# A nanobody against a cysteine protease inhibitor

The binder covers a mixed surface on a eukaryotic cysteine protease inhibitor: an acidic stretch of helix, a largely hydrophobic strand and turn, and a loop flanked by two arginines.

Target sequence: MSRPGGLGNARPADDEVNLLVAGVKADLENKAGRTFADLKPVSYATQVVAGINYFVKIAVAEGEYIHARIYRDLQRNVSVHSVQTGKSETDELEYF

Starting nanobody: QVQLVESGGGLVQAGGSLRLSCAASGFTGRIIALWWYRQAPGKEREWVAAIFIKEGVSWYADSVKGRFTISRDNAKNTVYLQMNSLKPEDTAVYYCNVEAIVSPTGIEDYWGQGTQVTVSA

In silico complex, binder last:
Amino acid sequence: MSRPGGLGNARPADDEVNLLVAGVKADLENKAGRTFADLKPVSYATQVVAGINYFVKIAVAEGEYIHARIYRDLQRNVSVHSVQTGKSETDELEYF
Amino acid sequence: QVQLVESGGGLVQAGGSLRLSCAASGFTGRIIALWWYRQAPGKEREWVAAIFIKEGVSWYADSVKGRFTISRDNAKNTVYLQMNSLKPEDTAVYYCNVEAIVSPTGIEDYWGQGTQVTVSA
């Protein structure tokens, strides 16, 4: 049984996560192995670490979603840790 | 216009305490995080403490953990750094920083002018 630092409840996308995702579009495409015409964050949850992990549901086309794990460290660097493709609108945000 | 005014610096003997304040005014955006940084002579500026507003959590550099406490007064838009058990190596100019969303497309940093802390042996 493992328990990472607490993953918060999912909440609707806001200006903060919208700016975060926009700033890493190229990295998201790299990790996903494809380009996206648009990235529309839908919801996200956070995990407090030495910084913040963001787990973000992102609409990338009609009916197509990805979940992204994006890390903001205490030096204010933002990076994409990993991406899960082939997600649905109803798949829950979980630790990965 | 955004203004950050630091105060509370000075000369103190090792083992002593100081409380730094940073009064913020003129913000129209949403504050994400409040930071304290310091810069000793001949060294790069380094972060010391942070408080993230949405998450309600604080972090500290290893060198100050257990000795320094960051806090804020929501009513006065003021952030504090309580510095206890001060050591000569804490000697530096201390800067406050406000990280805020000011427009739909931008995050901006605002810096104070800094306040000198000198810790004598």

Residues are numbered sequentially along each chain, rather than by an antibody scheme. All structures and binding effects here are computed, and none has been tested experimentally. Each mutant is built from and compared with the template, the best design so far.

## The CDR1 and CDR3 side

Does the I32E mutant hold on to the target more tightly?

Result: Seemingly not; its predicted grip is far looser, and no reliable pose emerges. Binder I32, in CDR1, only grazes target E16 and R72. A glutamate here may be repelled by E16 or poorly tolerated in the loop.

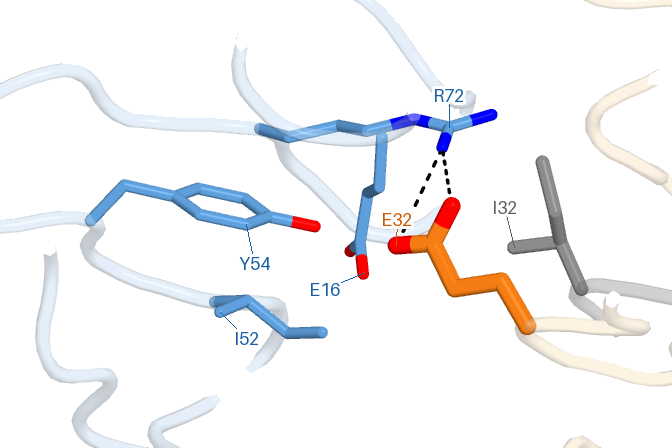
I32E near target E16, I52, Y54 and R72, with the old side chain gray, the new one orange and target residues blue. These views use one predicted model apiece and draw its polar contacts as dashes; the text goes by what most predictions agree on, which may be fewer bonds.

Do I101V and E108K together make the association less stable?

Result: Yes, it is predicted to be less stable. In CDR3, the shorter V101 still rests on target D15 and E16, but both it and binder I107 lose target L19. Binder position 108 has no lasting contact in either form. Either mutation could be responsible.

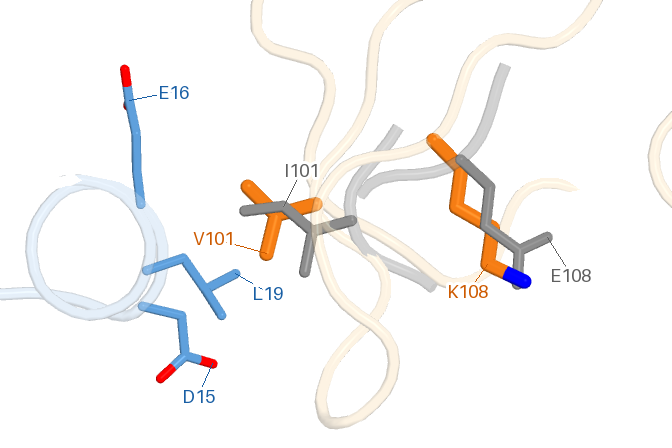
I101V and E108K, with target D15, E16 and L19.

Does W35S tend to improve or spoil binding?

Result: It spoils predicted binding badly, leaving no dependable pose. The CDR1 tryptophan lies against target L74 and R76, and serine is probably too small to fill that space.

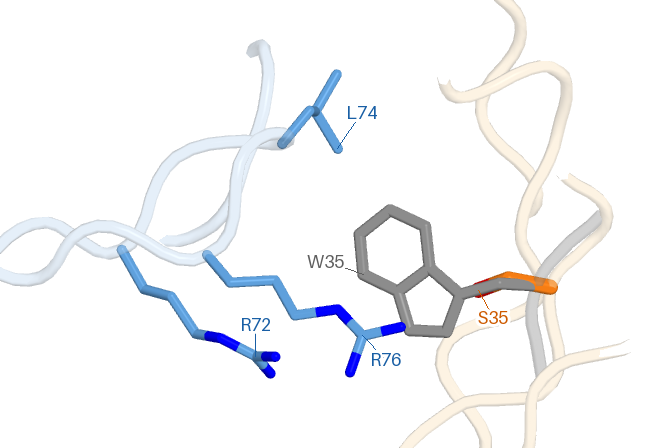
W35S laid onto the template's pose, with target R72, L74 and R76.

## The CDR2 face

Does the mutant with W59Y and G106E grip more tightly?

Result: Seemingly yes, with a large predicted gain. Binder W59 spreads over target V48 through I52 and L74, hydrogen bonding to the V49 backbone. Tyrosine covers less, keeping A50, G51 and L74, but bonds to the backbones of both V49 and G51, which may suit the exposed turn. CDR3 position 106 only brushes target L19 before and after, and binder I101 loses L19. The contacts point to tyrosine, though its share is not isolated. Both mutations enter the template.

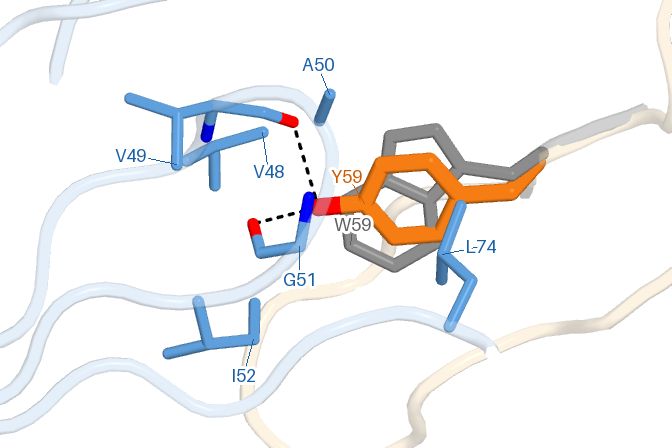
W59Y beside target V48, V49, A50, G51, I52 and L74.

Do K54E and E55Y destabilize the complex?

Result: Yes, modeled stability falls. Binder K54 forms salt bridges with target D14 and E16 and a hydrogen bond with Y44, despite lying near positive R11. Glutamate trades these for a bridge to R11 and sits near negative D14. Binder Y55 gains a hydrogen bond to target E16 but leaves V48. The charge reversal looks like a poor exchange, although tyrosine may contribute.

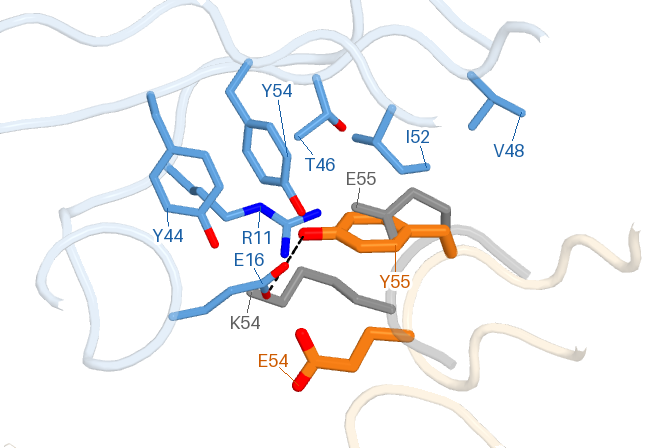
K54E and E55Y among target R11, E16, Y44, T46, V48, I52 and Y54.

Is G56R likely to help or harm binding?

Result: It helps in the prediction and joins the template. Neither glycine nor arginine at this CDR2 position keeps a steady hold on the target, so contacts do not explain the gain.

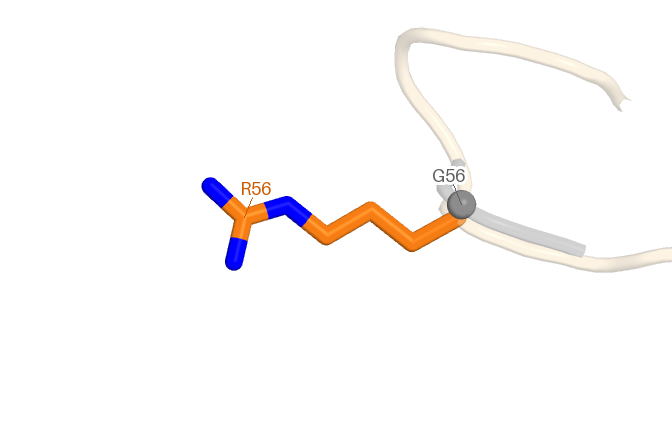
G56R, with no target residue close enough to be drawn.

## The target's arginines and neighboring strand

Does the E99W mutant hold on more firmly?

Result: Seemingly not; predicted binding is much weaker, with no trustworthy pose. Binder E99, in CDR3, forms salt bridges with target R72 and R76. Tryptophan removes that charge pairing and probably crowds the site.

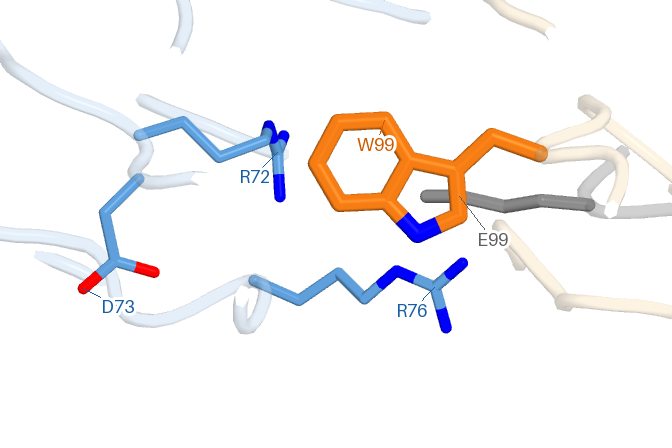
E99W near target R72, D73 and R76.

Do E55L and N97E make the association less stable?

Result: Yes, far less stable in the model. Binder L55 packs on target T46, I52 and Y54 but gives up glutamate's hydrogen bond to T46 and its contact with V48. In CDR3, position 97 exchanges a hydrogen bond to target R76 for a salt bridge, while binder K54 loses its bridge to target E16. Binder E99 and D109 already pair with R76, so a third acid may be excessive, but the two mutations cannot be separated.

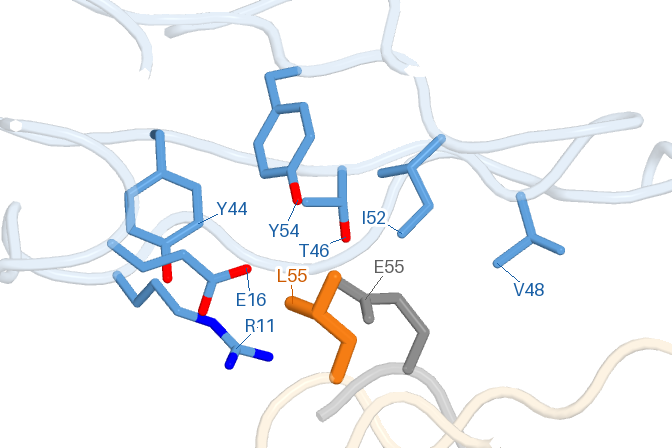
E55L with target R11, E16, Y44, T46, V48, I52 and Y54.

Do E55Q and I101V tend to improve or spoil binding?

Result: They improve predicted binding, and both are carried forward. Binder Q55 loses the hydrogen bond to target T46 but stays on V48 and I52, hydrophobic neighbors that may prefer an uncharged partner. Binder V101 keeps target D15 and E16, and nearby binder P104 now settles on D15. Since I101V also appears in an earlier, weaker mutant, its partner mutation or the template evidently matters.

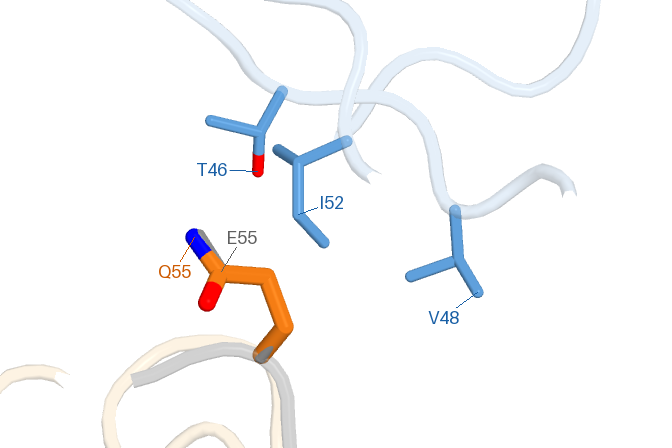
E55Q beside target T46, V48 and I52.

## Around target I52 and L74

Does the mutant with F52Y and Q55E grip more tightly?

Result: Seemingly not; its modeled grip loosens. Binder F52, in CDR2, packs on target I52, R72 and L74. Tyrosine keeps I52 and hydrogen bonds to R72 but loses L74, while binder E55 restores the bond to target T46. The added hydrogen bonds may not repay the cost of placing more polar groups on this hydrophobic patch.

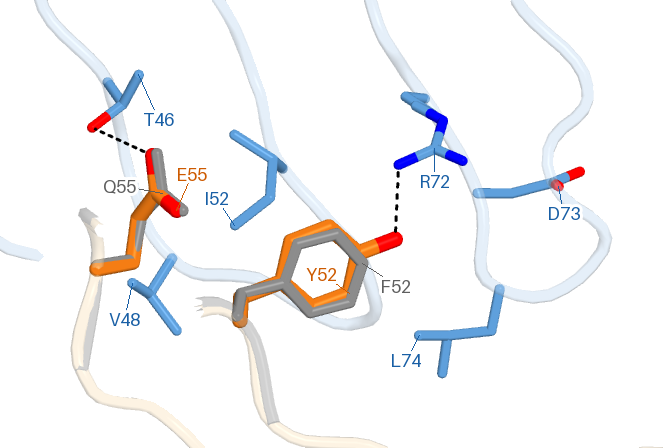
F52Y and Q55E with target T46, V48, I52, R72, D73 and L74.

Do F52Q and Y59D destabilize the complex?

Result: Yes, severely in the prediction, and no convincing pose remains. Two CDR2 rings that meet target L74 give way to smaller polar side chains. This probably strips away central packing, along with tyrosine's hydrogen bonds to the target turn.

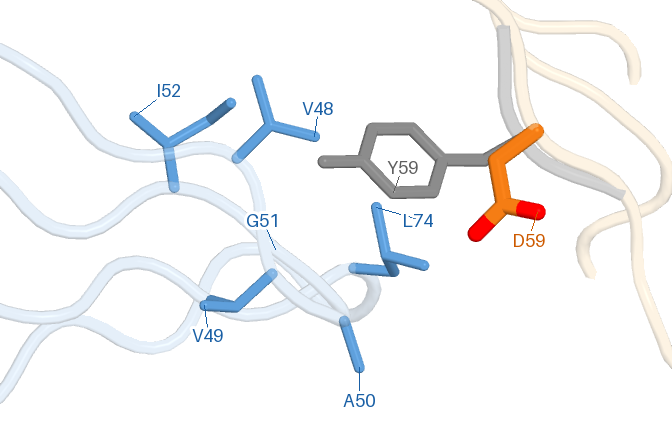
Y59D laid onto the template's pose, with target V48 through I52 and L74.

Does F52L help or harm binding?

Result: It harms predicted binding greatly. Leucine retains target I52 but reaches neither R72 nor L74, and binder P104 slips off target D15. Hydrophobicity alone seems insufficient here without the broad, flat ring.

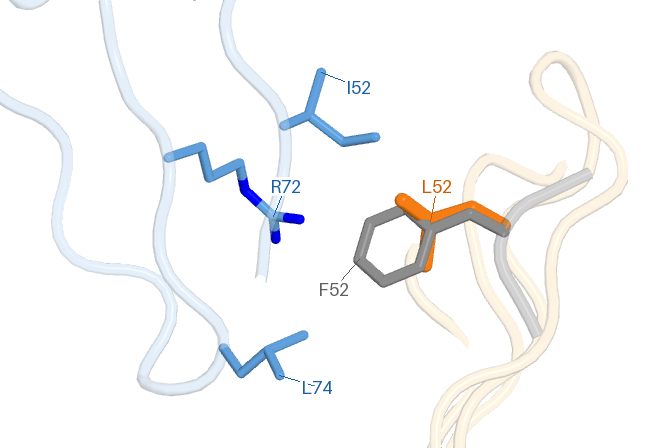
F52L near target I52, R72 and L74.

## The helix and the margins of the site

Does the D109F mutant hold on more tightly?

Result: Seemingly not; its predicted grip loosens. In CDR3, a salt bridge to target R76 becomes a packing contact, and binder E99 stops packing on that arginine. R76 appears better served by an opposite charge here.

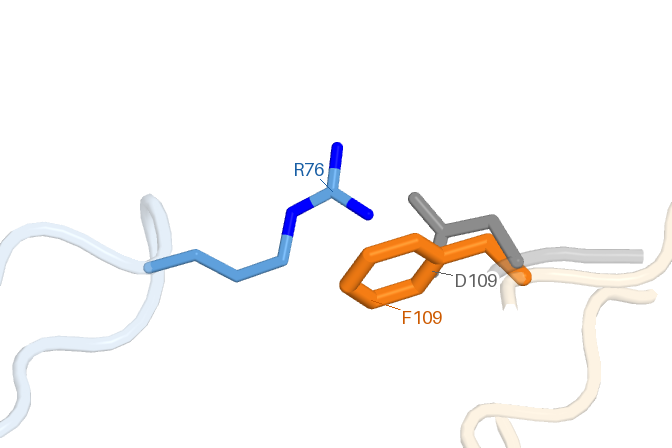
D109F beside target R76.

Do R30S and I32F make the association less stable?

Result: Yes, much less stable as computed. In CDR1, R30 only skims target D14, whereas serine hydrogen bonds to D15. Binder F32 adds target L19 to isoleucine's contact with E16. Elsewhere, binder K54 gains target D15 but loses its bonds to E16 and Y44, and binder F52 loses target R72. The new contacts seem to come at the expense of more useful ones.

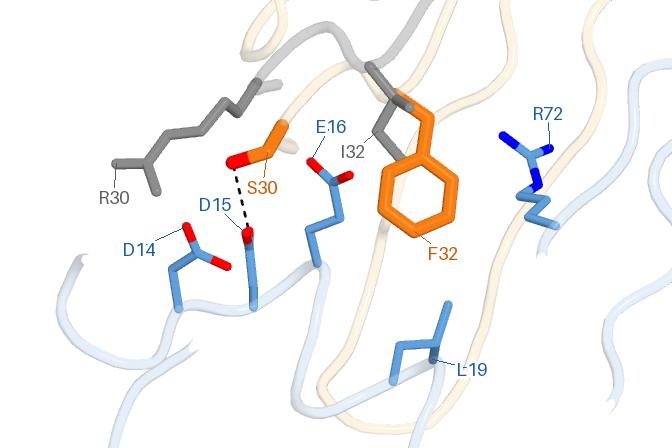
R30S and I32F with target D14, D15, E16, L19 and R72.

Does P104L tend to improve or spoil binding?

Result: It tends to spoil it in the model. The CDR3 proline rests on target D15, whereas leucine makes only glancing contact with D15 and L19. Proline's rigidity may also help shape the loop.

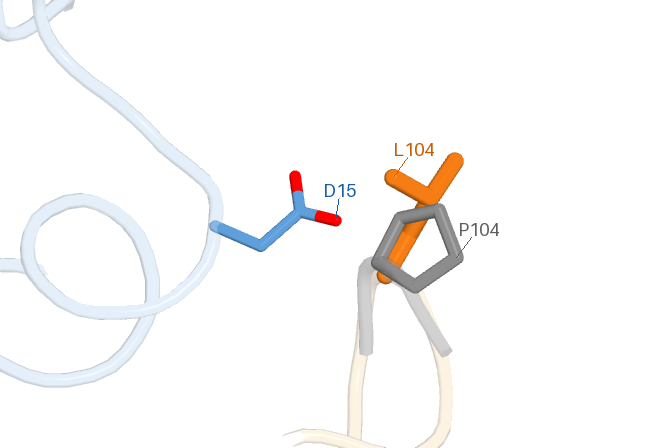
P104L next to target D15.

Does returning to isoleucine with V101I tighten the grip?

Result: Seemingly not; predicted binding weakens. Both side chains touch target D15 and E16, but with isoleucine, binder P104 loses D15. This single mutation shows that valine is preferred in this template, perhaps because it lets CDR3 sit closer to the helix.

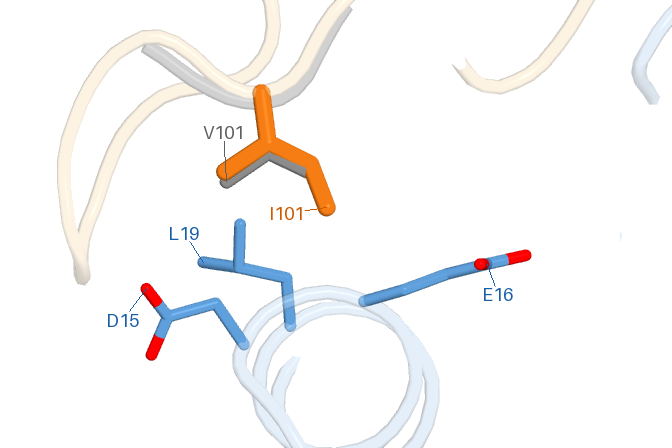
V101I with target D15, E16 and L19.

Do R30S and Y59W destabilize the complex?

Result: Yes, modeled stability drops sharply. Binder S30 has no lasting contact. Binder W59 gains target V48 but loses G51 and both backbone hydrogen bonds, and binder V101 leaves target D15. This fits a preference for tyrosine, but R30S occurs in another much weaker mutant and could share the blame.

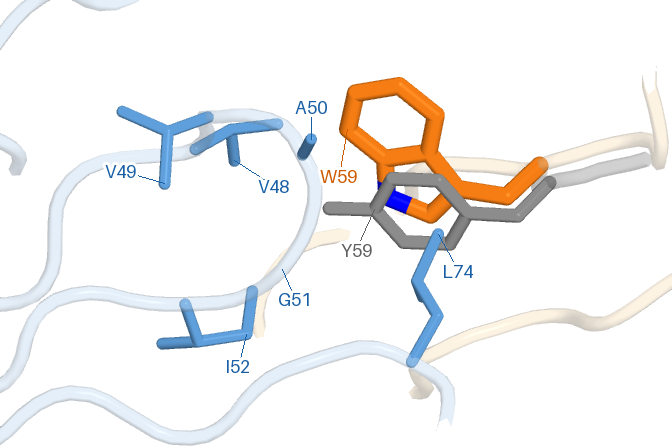
Y59W beside target V48, V49, A50, G51, I52 and L74.

Is V57L likely to improve or spoil binding?

Result: It spoils predicted binding considerably. This CDR2 position touches target V48 with either side chain, but with leucine, binder Q55 loses V48. The extra bulk may displace its neighbor.

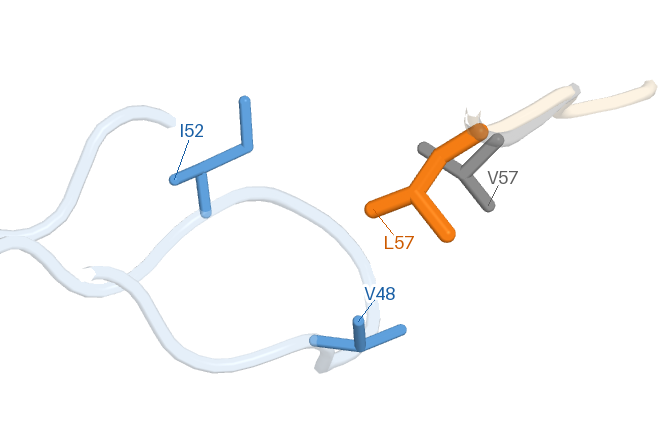
V57L near target V48 and I52.

## What the target wants from a binder

The best design carries E55Q, G56R, W59Y, I101V and G106E. It is predicted to bind far better than the starting nanobody, with a confidently modeled interface.

Final sequence: QVQLVESGGGLVQAGGSLRLSCAASGFTGRIIALWWYRQAPGKEREWVAAIFIKQRVSYYADSVKGRFTISRDNAKNTVYLQMNSLKPEDTAVYYCNVEAVVSPTEIEDYWGQGTQVTVSA

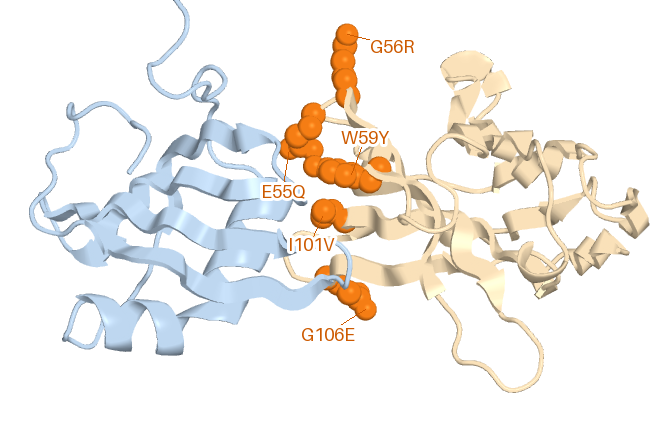
The final complex, with the target pale blue, the binder pale orange and side chains that differ from the start as orange spheres.

The predictions favor aromatic packing around target L74, supplied by binder W35, F52 and Y59 alongside framework W47. Tyrosine at 59 also offers hydrogen bonds to the backbone of the target turn. Target R72 and R76 call for an acid at binder position 99, and R76 for another at 109, with hydrogen bonds from binder Y37 and N97. Binder K54 suits target D14 and E16.

Around the edges, the models favor compact side chains: binder V57 beside Q55 on target V48, and binder I32, V101 and P104 against the helix. Binder R56 helps for reasons the contacts leave open, and the value of E106 alone is unknown.

The predictions argue against shrinking the central aromatics, replacing the arginine-binding acids with rings, putting an acid at binder position 32, or enlarging positions 57, 101 and 104. A new hydrogen bond or salt bridge is no guarantee of a predicted gain when existing contacts are lost with it.